Tuning a helical minibinder against a Lachnospiraceae HTH protein

The starting design is an 84-residue minibinder that lays three of its helices against an HTH domain-containing protein from Lachnospiraceae.

Target sequence: MDDLRNILPTGKSNAISARELAAKIGVSDRVLRDIVTEDRVKGIVICSSSAGYYLPANKDEIREFCNFMEKRAKHSFIAIQSALRALGEVEGQQTFIP

Starting design: SEEELKLAATEVKAFELFSSEEPSEEGLKDLIEAMEGLSKDSLFEALDFAFAYGQLQIALSEDEKRKKRIQEMMKEVYEKFKDQ

Structure prediction before any mutation:
Amino acid sequence: MDDLRNILPTGKSNAISARELAAKIGVSDRVLRDIVTEDRVKGIVICSSSAGYYLPANKDEIREFCNFMEKRAKHSFIAIQSALRALGEVEGQQTFIP
Amino acid sequence: SEEELKLAATEVKAFELFSSEEPSEEGLKDLIEAMEGLSKDSLFEALDFAFAYGQLQIALSEDEKRKKRIQEMMKEVYEKFKDQ
Repeated sequence: MDDLRNILPTGKSNAISARELAAKIGVSDRVLRDIVTEDRVKGIVICSSSAGYYLPANKDEIREFCNFMEKRAKHSFIAIQSALRALGEVEGQQTFIP
Repeated sequence: SEEELKLAATEVKAFELFSSEEPSEEGLKDLIEAMEGLSKDSLFEALDFAFAYGQLQIALSEDEKRKKRIQEMMKEVYEKFKDQ
């Protein structure tokens, strides 16, 4: 299979949904994700948003997607810290025994 | 849930590894170990994050040694988990 460079639209505003892309190339959603992963490992920059996948039109779109991914990681870090804090509160509470 | 926390922790490890100026073998080992602990669906999400972010760091970096290191690490992760 040719890589996605000849299939994906260019520019964030032109993003194609995962469902639409999978249908266009005749694969399941899971197989599509495998193809996206393989193409990224090959060195193809593939961006995504809530609207779907796209090739970046310029370096600004690459940085924009990078910022999006970094925000996701920061939100994950915050969720972990909140969970750890909650576990500390449970561990610090006295076990009540009637 | 516990699985959601494992996925979140794994994504943080991928972020820390590939955002580093000198990605370490220890960081890669930690990432792989975290990925081995995930359910299959969470592994797909973690791989998606790691490869998207790793490739972005390669695309934005001007340090050719760092680019090569990240690409080699992404390939190692891919080969490890491609049959899962």

The binder's helix 1 follows the target helix that runs through Glu70, Ser76 and Ala83. Helix 3 crosses the middle of the site, covering target Val41, Ile62, Phe65, Cys66 and Met69, while helix 4 reaches target Thr37, Glu38 and Val41. Salt bridges join binder Glu11 to target Arg72 and binder Asp48 to target Arg40.

All structures and binding outcomes here are computed predictions, not laboratory observations. Each design is made from, and compared with, the best one so far, called the incumbent.

1. What happens with E11L+E45K, in helices 1 and 3? Predicted binding is essentially unchanged. Binder Glu11 gives up its salt bridge to target Arg72, and the leucine only grazes Arg72 and Ser76. Binder Glu45 brushes target Arg33 and Arg72, whereas the lysine finds no lasting partner. Neither new side chain builds much of a contact, and the starting design remains the incumbent.

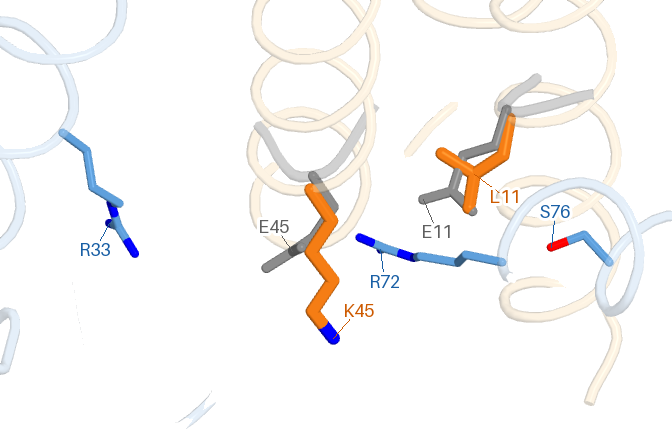
E11L+E45K near target Arg33, Arg72 and Ser76, with old side chains in gray, new ones in orange and target residues in blue. Throughout, dashed lines are the polar contacts of just the one model drawn; a bond that most other predictions lack is treated as absent in the text.

2. How does helix 1 respond to V12E? Predicted binding is reduced, so the valine stays. Binder Val12 rests against target Ser76 and Phe77, but the glutamate only skims Ala73 and Lys74. Neighboring contacts rearrange too, with binder Ala8 moving from target Ile80 to Phe77. A charged group is probably a poor substitute for a compact hydrophobic one beside that aromatic ring.

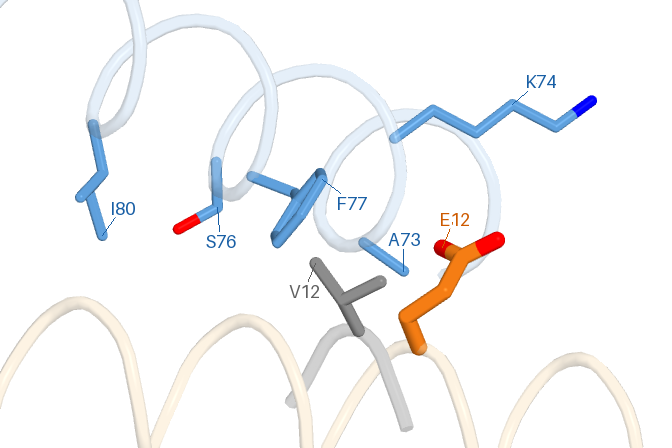
V12E with target Ala73, Lys74, Ser76, Phe77 and Ile80.

3. What does E11F do on its own? Predicted binding is greatly improved, and this design becomes the incumbent. The salt bridge to target Arg72 disappears, and the new ring lies against target Ser76. A broad, flat side chain may cover this stretch of helix more usefully than an ion pair that competes with water. Leucine, tried alongside E45K, brings no such gain, which suggests that shape matters as well as hydrophobicity.

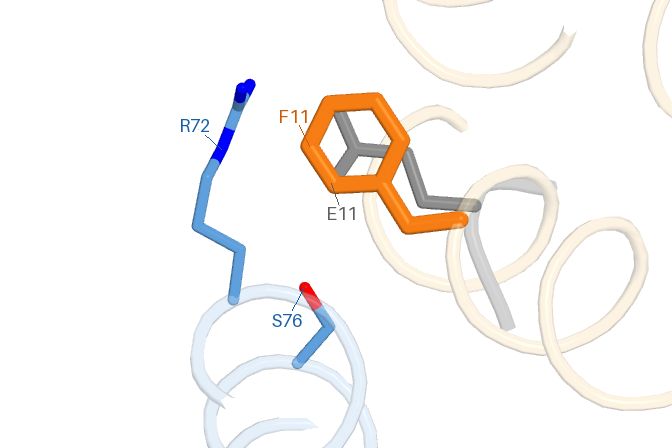
E11F beside target Arg72 and Ser76.

4. And A8K, one turn earlier in the same helix? This change is predicted to stabilize the complex, and it is carried forward. Binder Ala8 touches target Ser76 and Ile80, and the lysine keeps both while adding Ala79. No salt bridge appears, so the benefit plausibly comes from lysine's long hydrocarbon stem, which can cover nonpolar surface while its charged tip stays in water.

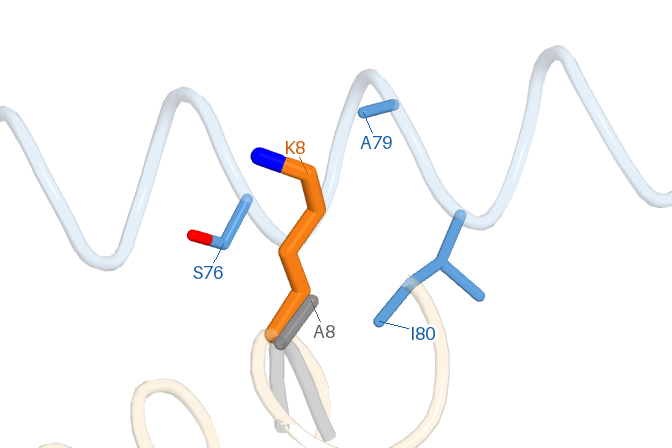
A8K with target Ser76, Ala79 and Ile80.

5. What comes of D48E+L60E, both in helix 3? The design is far inferior by the score and is dropped. Binder Glu48 keeps the aspartate's salt bridge to target Arg40, adds another to Arg72, hydrogen bonds to Ser48 and leans on Phe65 and Met69. Binder position 60, however, trades leucine's packing against target Lys59, Ile62, Arg63 and Cys66 for a salt bridge to Arg63. The whole binder shifts, and its Leu5 leaves target Ile80 and Ala83. Losing Leu60 is a plausible cause, although the two changes cannot be separated.

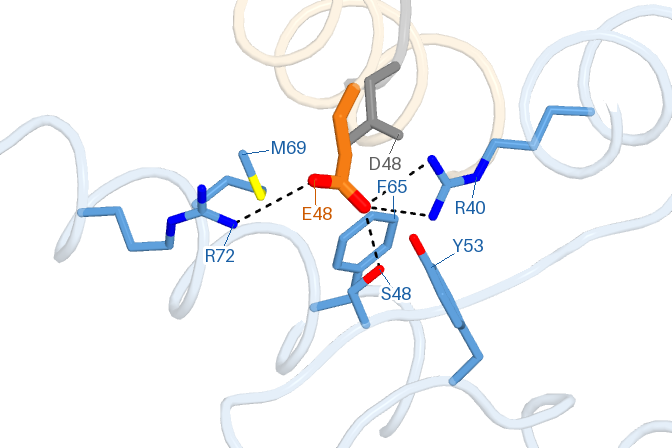
D48E among target Arg40, Ser48, Phe65, Met69 and Arg72.

6. How does F51L+K75E, in helices 3 and 4, compare? It is superior by the score, and both changes join the incumbent. Binder Phe51 contacts target Thr37 and Val41, while the smaller leucine keeps only Val41. Binder position 75 just grazes Val41 with either charge, and binder Tyr78 loses its hydrogen bond to target Glu38. These contacts do not explain the gain, and neither change can claim it alone.

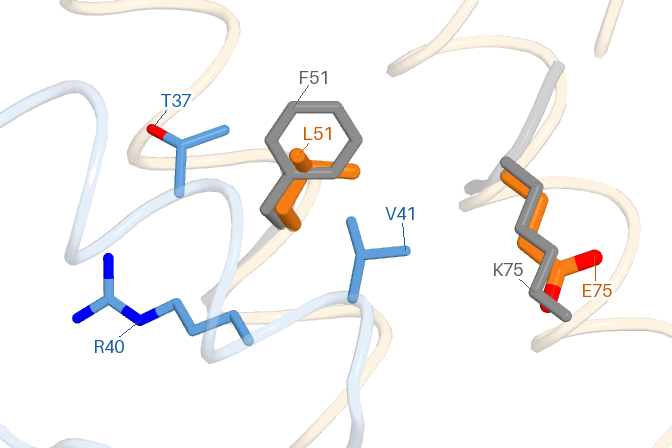
F51L+K75E near target Thr37, Arg40 and Val41.

7. What is the effect of Y78E in helix 4? Predicted binding stays about level, and the incumbent keeps its tyrosine. That ring spans target Thr37, Glu38 and Val41, whereas the glutamate reaches only Val41. Binder Met74 now also settles against Val41, which may compensate. The ring's wider footprint appears dispensable.

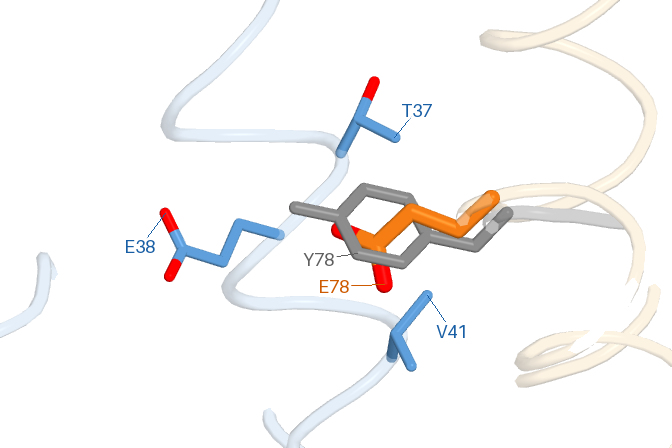
Y78E with target Thr37, Glu38 and Val41.

8. How does L60Y fare, late in helix 3? It is predicted to destabilize the complex and is not kept. Binder Leu60 nestles among target Lys59, Ile62, Arg63 and Cys66, but the tyrosine engages only Arg63, with a hydrogen bond to its backbone. Binder Tyr53 also loses target Cys66. The branched leucine seems to fit this hollow in a way that a longer, rigid ring cannot.

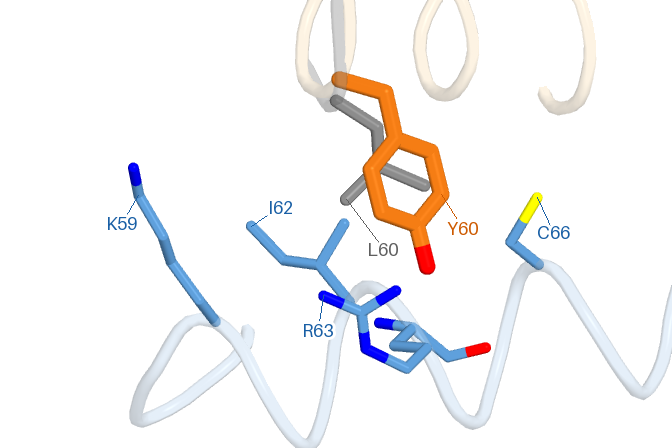
L60Y with target Lys59, Ile62, Arg63 and Cys66.

9. What about F11W+F15Y, which swaps two rings in helix 1? The pair leaves predicted binding about where it was, so both phenylalanines stay. The tryptophan lightly touches target Arg72, Ala73 and Ser76 in place of phenylalanine's firmer contact with Ser76. Binder Tyr15 sits on target Glu70 and Ala73 just as Phe15 does. This face appears to tolerate other aromatics, at least in this combination.

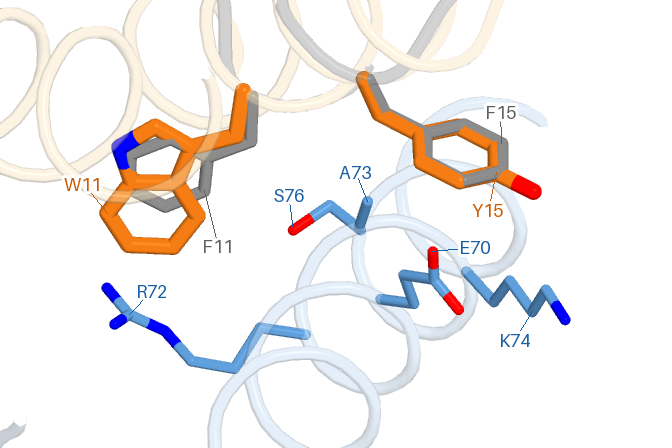
F11W+F15Y along target Glu70, Arg72, Ala73, Lys74 and Ser76.

10. Where does K40R+F44V, early in helix 3, lead? Predicted binding hardly differs, and the incumbent stands. Binder Lys40 has no steady partner, and the arginine brings its positive charge close to target Arg30. Binder position 44 moves from target Arg33 to Arg30, while binder Glu45 gains a salt bridge to Arg33. Repulsion and attraction may cancel, or this edge may simply contribute little.

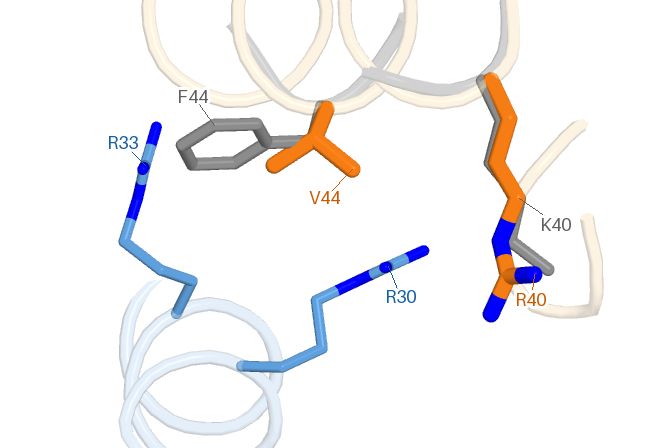
K40R+F44V near target Arg30 and Arg33.

11. What follows from L5K+A59L, in helices 1 and 3? Predicted binding is sharply reduced, and both changes are discarded. Binder Leu5 covers target Ile80 and Ala83, but the lysine scarcely reaches Ala83. Binder Leu59 keeps alanine's contact with target Ile62 and adds Val45, yet binder Tyr53 loses target Cys66 and binder Gln55 loses target Gly43. Lost hydrophobic cover at position 5, crowding at position 59, or both could be responsible.

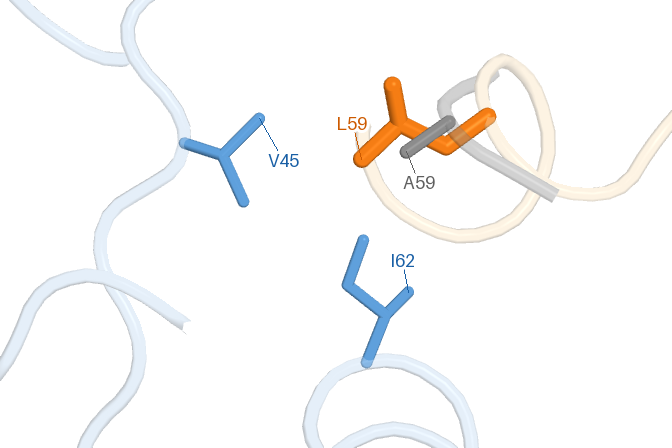
A59L with target Val45 and Ile62.

12. How does Y53R play out in the middle of helix 3? The design is inferior by the score, so the tyrosine remains. Binder Tyr53 lies across target Cys66, Met69 and Glu70 and hydrogen bonds to Glu70. Arginine could in principle pair with that glutamate, but it contacts only Met69. Tyrosine probably suits the spot because it combines a ring for the sulfur-containing side chains with a well-placed hydroxyl.

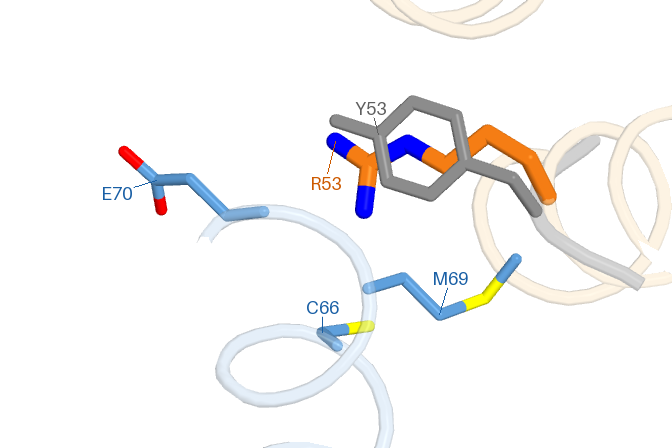
Y53R with target Cys66, Met69 and Glu70.

13. What do the helix 1 changes L5G+F11M bring? Together they are predicted to destabilize the complex, and neither is kept. Glycine has no side chain to replace leucine's hold on target Ile80 and Ala83, and it also tends to loosen helices. The methionine lies against target Arg72 instead of Ser76, where the phenylalanine rests. Either change could account for the decline.

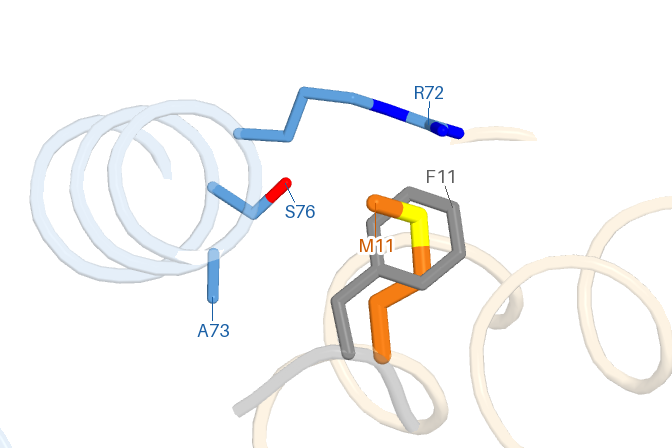
F11M beside target Arg72, Ala73 and Ser76.

14. What happens with L51M in helix 3? Predicted binding is effectively unchanged, and the incumbent keeps its leucine. The methionine holds on to target Val41 and also reaches Thr37, as the original phenylalanine does. Across all three side chains, touching Thr37 from this position brings no evident advantage.

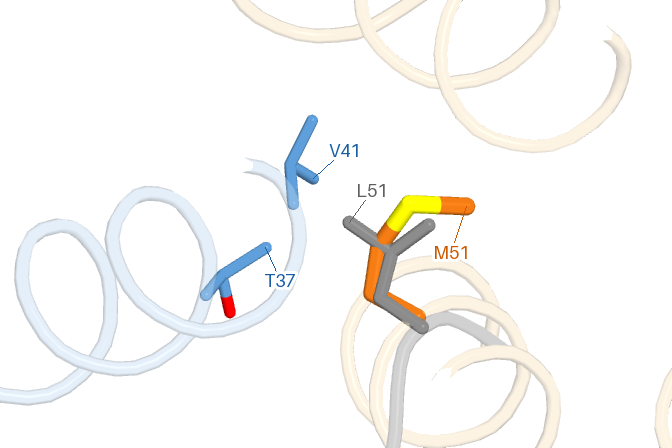
L51M with target Thr37 and Val41.

15. How does F44Y, also in helix 3, measure up? It is about even with the incumbent by the score and is not adopted. Binder Phe44 leans on target Arg33, while the tyrosine lies against Arg30 and hydrogen bonds to it. Binder Asp41 gains a salt bridge to Arg30 as well. These polar contacts may do little more than replace interactions with water.

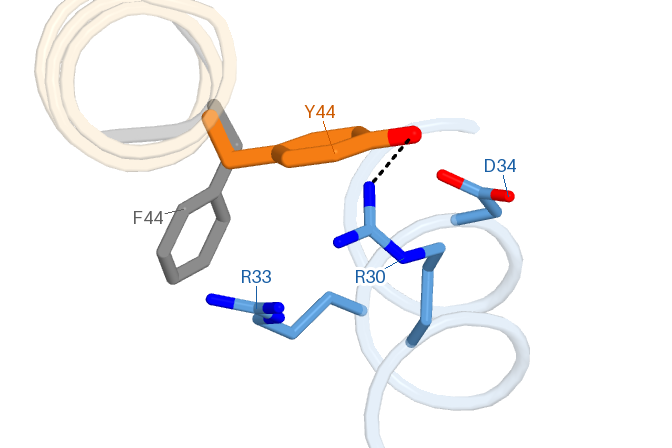
F44Y near target Arg30, Arg33 and Asp34.

16. What does Q55H do further along helix 3? Predicted binding is much the same, so the glutamine stays. Binder Gln55 sits against the target loop at Gly43 and Val45. The histidine keeps Val45, exchanges Gly43 for Arg40 and hydrogen bonds to the backbone of target Ile46. The loop seems to accept either polar side chain.

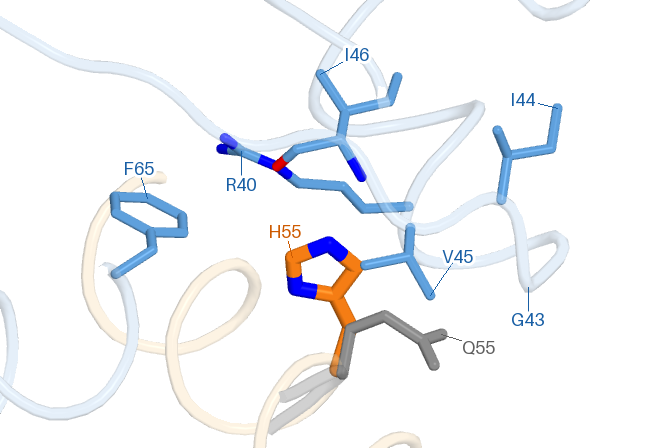
Q55H among target Arg40, Gly43, Val45 and Ile46.

The best design overall is design 6, which carries A8K+E11F+F51L+K75E. Its predicted binding is greatly improved over the start, and its interface is modelled with confidence.

Final design: SEEELKLKATFVKAFELFSSEEPSEEGLKDLIEAMEGLSKDSLFEALDFALAYGQLQIALSEDEKRKKRIQEMMEEVYEKFKDQ

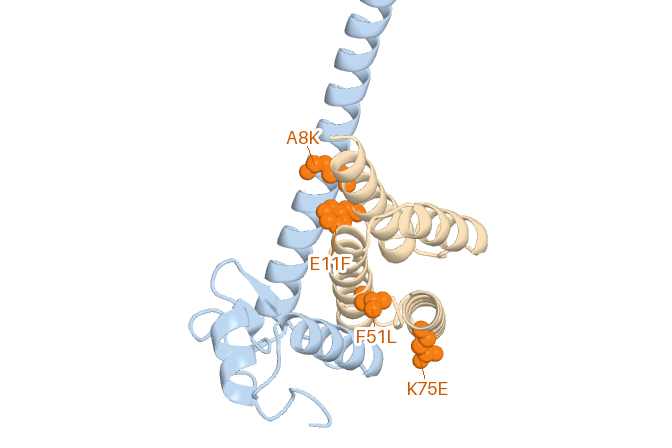
The final complex, with the target in pale blue, the binder in pale orange and the side chains of A8K+E11F+F51L+K75E as orange spheres.

What does this target want from a binder? Along the target helix from Ala73 to Ala83, the predictions favor nonpolar cover. That means an aromatic ring at binder position 11, the clearest single gain, a long stem such as lysine's at 8, and a compact hydrophobic residue at 12. Binder Leu5 also looks worth keeping, although it is replaced only alongside other changes.

In the center, the predictions favor binder Tyr53 over target Cys66, Met69 and Glu70, and binder Leu60 beside target Ile62. Leucine or methionine serves at binder position 51 against target Val41, and glutamine or histidine at 55. Binder Asp48 pairs with target Arg40, and binder Phe49, Ala52 and Leu56 fill out the interface, though none of these four is tested alone. Binder positions 44 and 78 are more forgiving.

The predictions argue against glutamate at binder position 12, arginine at 53 and tyrosine at 60, and, less certainly, against glutamate at 60 or extra bulk at 59. Above all, they disfavor giving up close nonpolar packing for an added salt bridge or hydrogen bond.